Biochemist: The target is a bacteriophage protein from Burkholderia: MNEIKHPIGQWEVIKTTGGHGVYEKGWGFVAIHDASSLEHWEEGQAVRRALMSAAPDMALALEMIAAEDDAARHNGAPLLKSGVRMTLDAALIKAGRKAAPVRNGD

The starting minibinder is: MYRFLLTRGGHTFFEGEIETLEDFEKVLRDAGLDTETVKEIWDKIKKATENDPDPIILADIEPDPEDPSAVRVHLAVVSKDGISNYTLPLPIQ

The two are predicted to dock like this:
């Protein structure tokens, strides 16, 4: 189903009965992490949950930067060097927030 | 099989699918570039994408500010294993 946009809300880390999760208000759990007795593992998961919970915010920030760079390019004075802009675009494509190149031309 | 987008100054030179080194070279040659030295980077791209059946190559051509007879081709390669970046200096044909 590639025609349906699904708006993404804010994500947050919350405590669950069995551990922690990443939760989107109005949607539900994005991820659930069961607790482990391995302290190093739990610390690593907490770092990963924090990053995951910021993913919608980071995507929005990248989209805003790309839009500002697009406007600047239209006026002949791009804000981002080519390699930086391409990495930004690649990240948005990987996240499904920007269309990938077409498969067999138009 | 790679989805490949090649741009220069906001203009699309190629958008479609490529499979082989020969395909990659032909796209770059059609853009006016010498491709004698691209095998090494192609091998790196293949290695970086070996676990993804649907990888993407984004490429943008910039003039080399220090050599008017050459360009820098910036590459961003996207796969399930991550994003790899390369810069490939190529002579203009």
């Amino acid at each position: 189903m590639n025609e349906i946009k699904h708006p993404i809300g804010q994500w947050e880390v919350i405590k669950t009965t069995g551990g922690h999760g990443v939760y989107e208000k109005g949607w539900g759990f994005v991820a659930i992490h069961d607790a482990s007795s391995l302290e190093h593992w739990e610390e690593g998961q907490a770092v990963r949950r924090a990053l995951m919970s910021a993913a919608p915010d980071m995507a929005l920030a990248l989209e805003m930067i790309a839009a500002e760079d697009d406007a600047a390019r239209h006026n002949g004075a791009p804000l981002l060097k080519s390699g930086v802009r391409m990495t930004l675009d690649a990240a948005l494509i990987k996240a499904g927030r920007k269309a990938a190149p077409v498969r067999n031309g138009d | 099989m790679y989805r490949f987008l090649l741009t220069r100054g906001g203009h699309t030179f190629f958008e479609g699918e490529i499979e082989t080194l020969e395909d990659f070279e032909k796209v770059l040659r059609d853009a006016g570039l010498d491709t004698e030295t691209v095998k090494e980077i192609w091998d790196k791209i293949k290695k970086a994408t070996e676990n993804d059946p649907d990888p993407i190559i984004l490429a943008d051509i910039e003039p080399d500010p220090e050599d008017p007879s050459a360009v820098r081709v910036h590459l961003a390669v996207v796969s399930k294993d991550g994003i790899s970046n390369y810069t490939l200096p190529l002579p203009i044909q």

Structural biologist: Every structure and outcome here is a prediction, with no measured affinity behind it.

Biochemist: What are G16F, D60L and H74V together likely to do to binding?

Structural biologist: Likely diminish it greatly. Binder Asp60 hydrogen-bonds to target Ser82, which leucine's side chain cannot do. Binder His74 rests on target Gly83, and Gly16 grazes the target's tail, where phenylalanine may not fit. The variant has no reliable pose, so these are inferences.

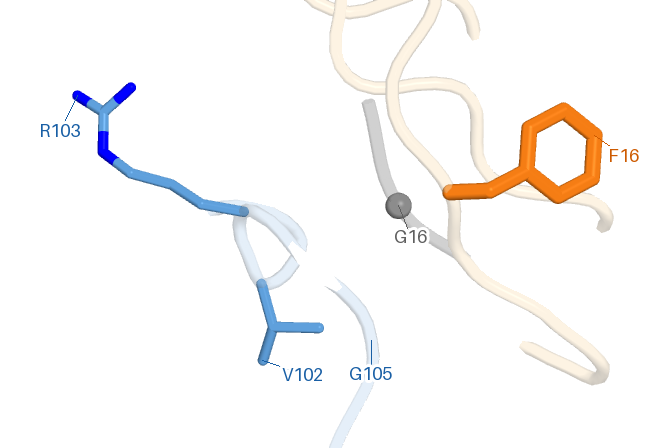
G16F overlaid on the earlier pose near Val102, Arg103 and Gly105, with the old side chain gray, the new orange and target residues blue. Throughout, dashed lines are the polar contacts of just the one model drawn; some don't hold up in repeat predictions, and the text doesn't count them.

Biochemist: Is the R3K, L58T, N85Q variant expected to keep, gain or lose binding?

Structural biologist: Likely to lose much of it, with no dependable pose. Binder Leu58 nestles against target Asp89, Ala90, Ile93 and Pro101, a largely nonpolar patch that threonine may underfill. The binder's Arg3 contact with target Pro101 and Asn85 hydrogen bond to target Thr87 could also suffer.

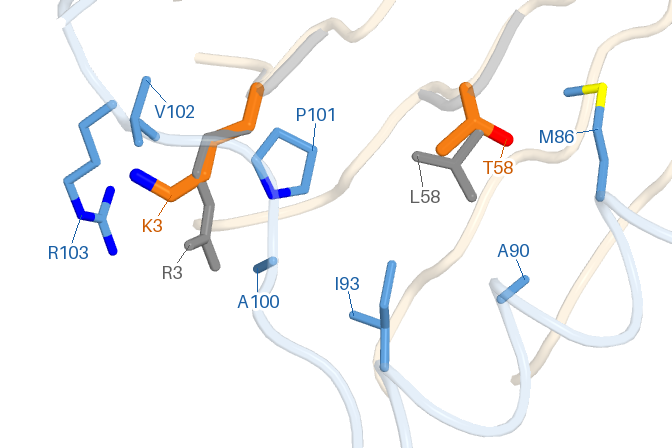
L58T and R3K overlaid on the earlier pose, near target Ala90, Ile93, Pro101 and Arg103.

Biochemist: Are R3K and G82Q deleterious to binding?

Structural biologist: Yes, predicted to be deleterious, and the pose becomes uncertain. Lysine keeps the positive charge beside target Arg103 but may pack differently. Binder Gly82 only brushes target Lys94; its loop may need glycine's flexibility.

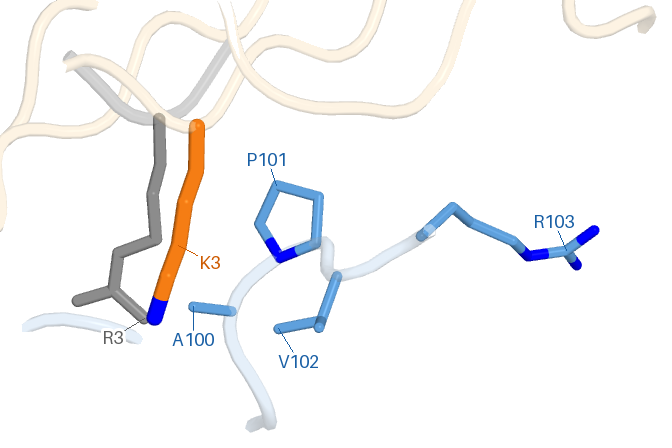
R3K beside target Pro101 and Arg103.

Biochemist: What are R3E, I56F and I83Q likely to do?

Structural biologist: Likely weaken binding sharply. Glutamate should complement target Arg103, but no trustworthy pose emerges. Phenylalanine may crowd target Pro101, where binder Ile56 sits, and glutamine is a polar replacement for binder Ile83 against target Ala90 and Ala91.

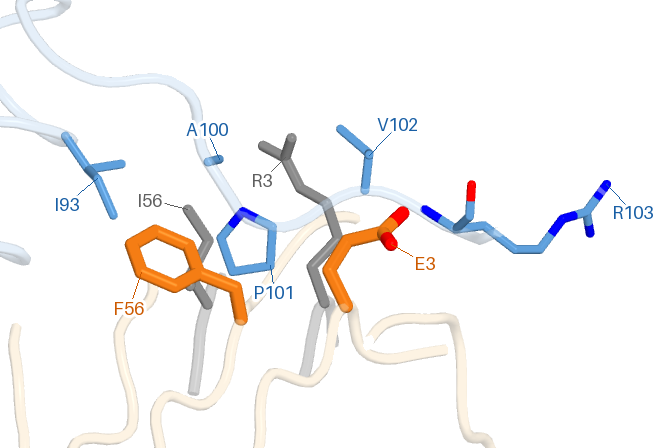
R3E and I56F near target Ile93, Pro101 and Arg103.

Biochemist: Should E15D, A59L and D60K keep, gain or lose binding?

Structural biologist: Likely a heavy loss, leaving the placement unresolved. Binder Glu15 hydrogen-bonds to the backbone of target Val102, which shorter aspartate might not reach. Lysine reverses the charge facing target Ser82, while leucine enlarges binder Ala59, which hardly meets target Met86.

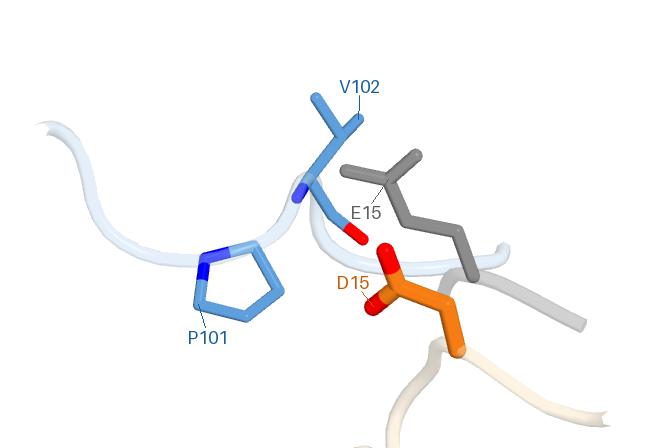
E15D beside target Pro101 and Val102.

Biochemist: Are A59F, E62L and G82W deleterious?

Structural biologist: Yes, the prediction is weaker binding, without a settled pose. Binder Glu62 lies against target Ser82, whose hydroxyl plausibly prefers a polar neighbor. The other edits put bulky rings where small residues made only glancing contact.

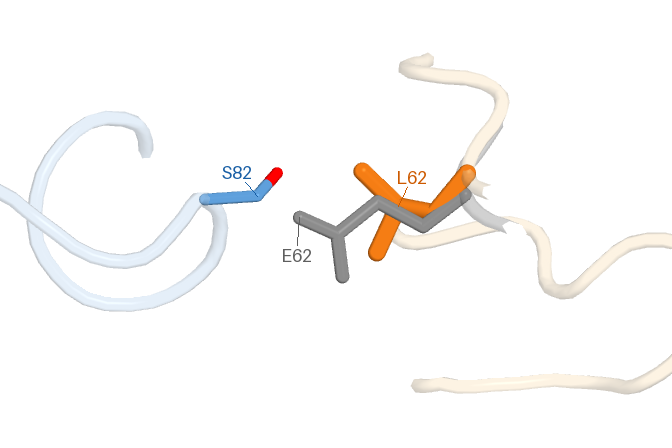
E62L beside target Ser82.

Biochemist: What would R3M, I56W and L58Y do to binding?

Structural biologist: Likely diminish it severely. All three original binder residues touch target Pro101. Two large aromatics may overcrowd that cluster, though the model cannot place this variant reliably.

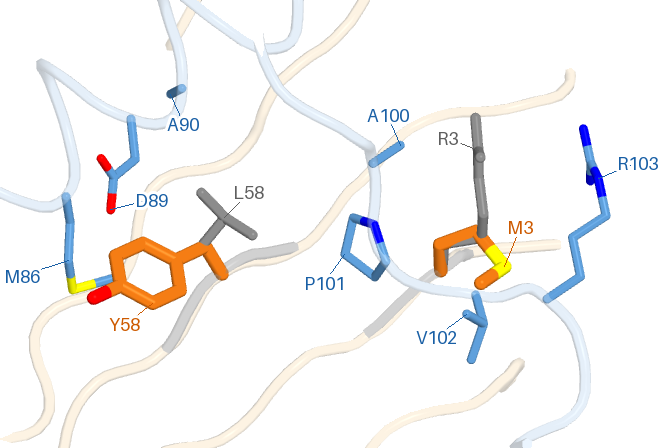
L58Y and R3M overlaid on the earlier pose, near target Met86, Ala90, Pro101 and Arg103.

Biochemist: Is the L58S, D60E, N85T variant expected to keep, gain or lose binding?

Structural biologist: Likely to lose binding. Binder Ser58 merely skims target Met86, Ile93 and Pro101, giving up leucine's snug packing. Glu60 and Thr85 still touch target Met86 and Thr87, respectively, but the hydrogen bonds to Ser82 and Thr87 disappear. A new one from binder Glu17 to target Asn104 apparently cannot compensate.

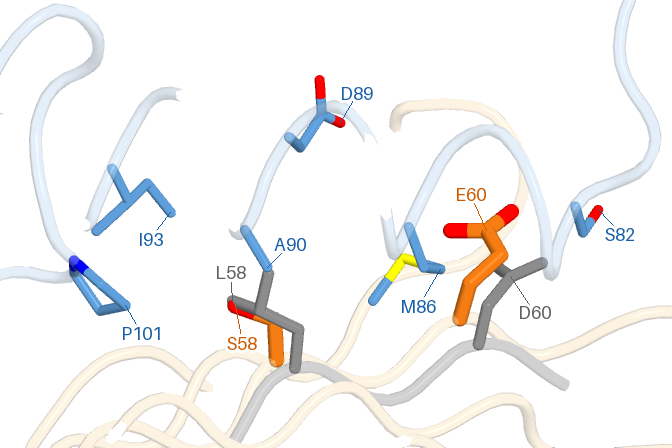
L58S and D60E near target Ser82, Met86, Ile93 and Pro101.

Biochemist: Are R3K, I41D and I83F deleterious?

Structural biologist: Yes, strongly so in the prediction, with no credible pose. Binder Ile41 makes no lasting target contact, so aspartate might instead destabilize its helix. Phenylalanine may be too bulky against target Ala90 and Ala91, and the lysine's share is unclear.

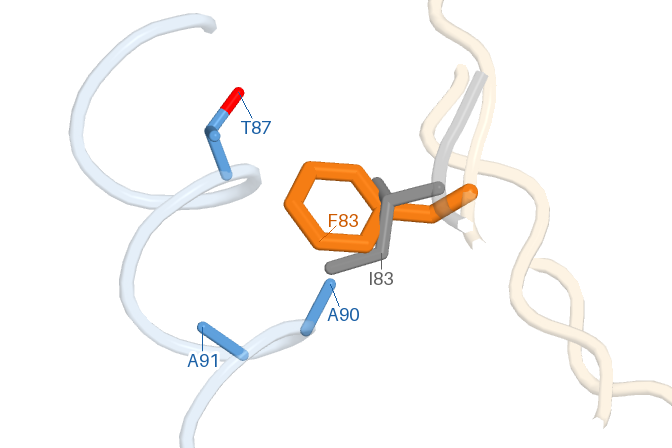
I83F beside target Thr87, Ala90 and Ala91.

Biochemist: What are D60N, E62L and K80Q likely to do?

Structural biologist: Likely reduce binding greatly, and the pose is again doubtful. Both binder acids facing target Ser82 are gone, which seems more consequential than changing binder Lys80, only just in reach of target Lys94.

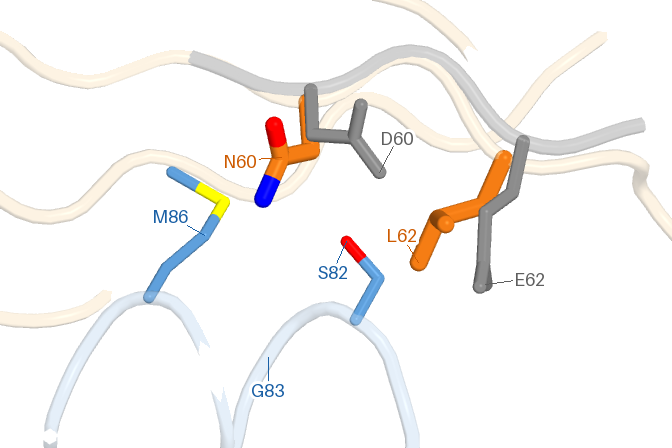
D60N and E62L overlaid on the earlier pose, near target Ser82, Gly83 and Met86.

Biochemist: Should R3K, L58W and V78N keep, gain or lose binding?

Structural biologist: Likely a steep loss, with no firm placement. Tryptophan may overfill leucine's site, and asparagine brings a polar amide where binder Val78 touches target Ala90 and Lys94. The starting sequence remains the working design.

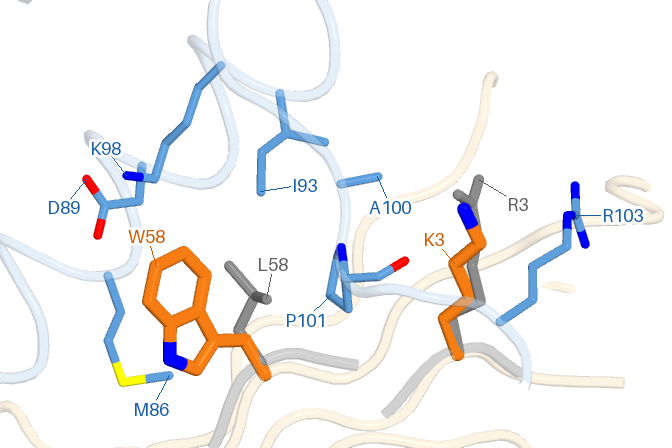
L58W and R3K overlaid on the earlier pose, near target Met86, Ile93, Pro101 and Arg103.

Biochemist: Are G10S, H74F and V78I deleterious?

Structural biologist: No, they are predicted to be advantageous, and this becomes the working design. Binder Phe74 covers target Ser82 as well as Gly83. Binder Ile78 keeps target Ala90 and trades Lys94 for Ile93, a plausibly better hydrophobic match. Binder Ser10 lightly touches target Arg73 and His74. Meanwhile, binder Asp60 gains a salt bridge to target Arg73, and Glu62 gains hydrogen bonds to target Ser82. No single edit can take the credit.

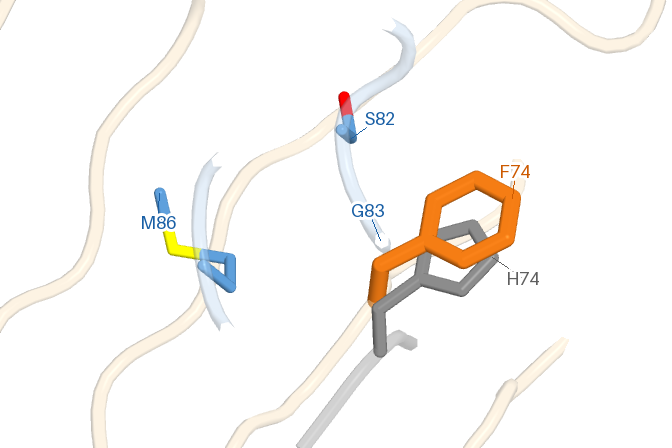
H74F beside target Ser82, Gly83 and Met86.

Biochemist: On that design, what are F14M and F74G likely to do?

Structural biologist: Likely enhance binding, so both carry into the working design. Binder Met14 loses phenylalanine's faint contact with target Asp106, and Gly74 only grazes target Ser82, Gly83 and Met86, which hardly explains a gain. Elsewhere, binder Gly9 and Glu17 form backbone hydrogen bonds to target Arg73 and Asn104, respectively, although Asn85 loses its bond to target Thr87. Perhaps removing the ring lets the binder settle differently.

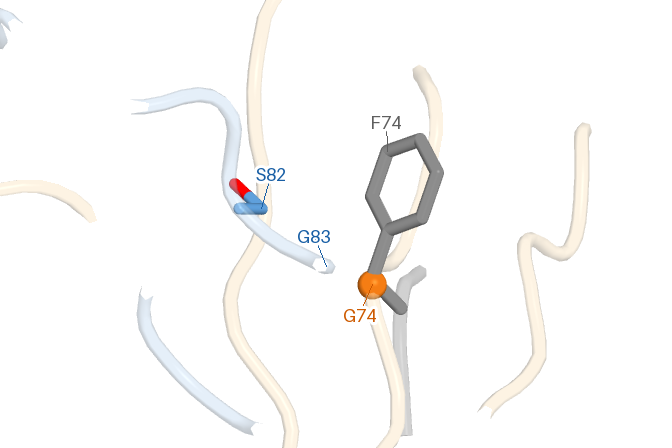
F74G beside target Ser82 and Gly83.

Biochemist: Is the E15Y, E17D, G74A variant expected to keep, gain or lose binding?

Structural biologist: Likely to lose binding. Binder Tyr15 still touches target Val102 but loses the hydrogen bond there and the contact with Pro101. Binder Asp17 keeps the salt bridge to target Arg103 but drops one hydrogen bond to Asn104. Binder Ala74 presses on target Ser82, while Asp60 loses its backbone bond to that serine. New hydrogen bonds from binder Arg3 and Asn85 seem insufficient to offset this.

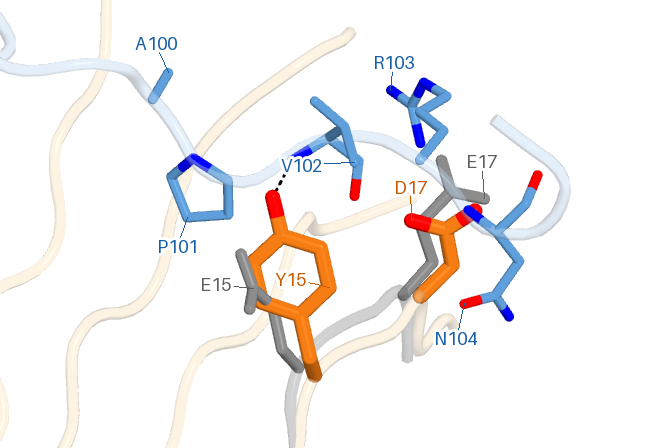
E17D and E15Y near target Pro101, Val102, Arg103 and Asn104.

Biochemist: Are S10G, L58S and D60E deleterious?

Structural biologist: Yes, severely by prediction, with no reliable pose. Binder Ser10 makes only light contact, but Leu58 now reaches target Met86 too, and Asp60 links target Arg73 and Ser82. As in the eighth round, serine probably underfills the patch, and glutamate may be too long for those bonds.

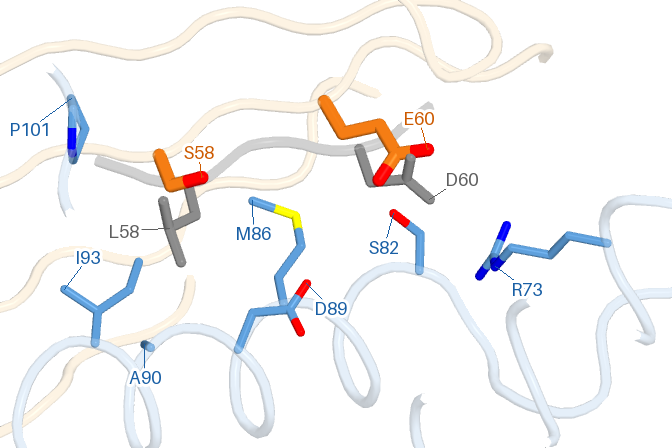
D60E and L58S near target Arg73, Ser82, Met86 and Ile93.

Biochemist: What are G16Y and G74N likely to do?

Structural biologist: Likely diminish binding greatly, leaving no convincing pose. Binder Gly16 skims target Val102 and Asn104, and both variants with a ring there fare badly, hinting at limited room or a need for glycine's flexibility. Asparagine might disturb the bonds around target Ser82, though size alone cannot explain position 74, which also accommodated phenylalanine.

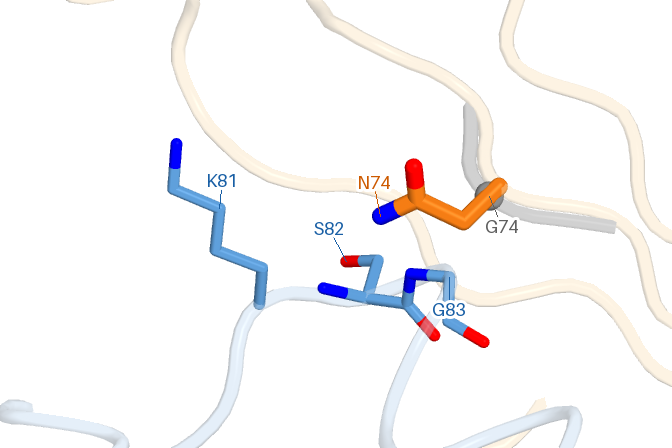
G74N overlaid on the earlier pose, near target Lys81, Ser82 and Gly83.

Biochemist: Which design is best overall?

Structural biologist: The working design from the thirteenth round, carrying G10S, F14M, H74G and V78I. It has a confidently modelled interface and is predicted to bind far better than the start: MYRFLLTRGSHTFMEGEIETLEDFEKVLRDAGLDTETVKEIWDKIKKATENDPDPIILADIEPDPEDPSAVRVGLAVISKDGISNYTLPLPIQ

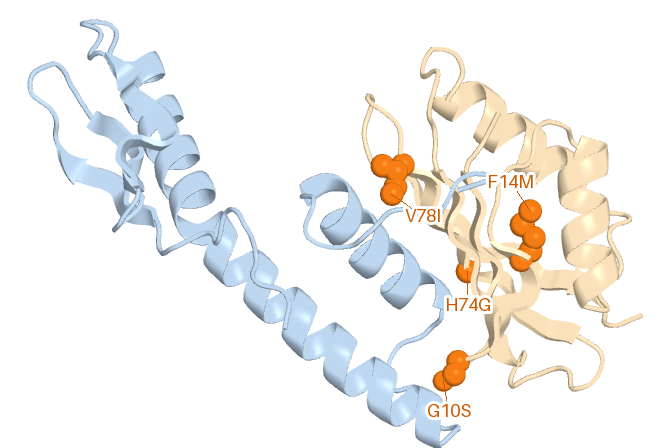
The final complex, with the target pale blue, the binder pale orange and side chains that differ from the start as orange spheres.

Biochemist: What does this target want from a binder?

Structural biologist: The predictions favor an aliphatic center: binder Leu58, Ala76, Ile78 and Ile83 against the target helix bearing Met86, Ala90 and Ile93, with Arg3, Leu5 and Ile56 around target Pro101. Acids flank it. Binder Asp60 and Glu62 engage target Ser82, with Asp60 also pairing with Arg73. Binder Glu15 bonds to target Val102, while Glu17 and Asp54 pair with Arg103. The best design has glycine at binder positions 16, 74 and 82.

The predictions discourage large aromatics or polar replacements in the center, and changes to the length or charge of the acids at 15, 17, 60 and 62. Every round combines edits, so each preference remains an inference.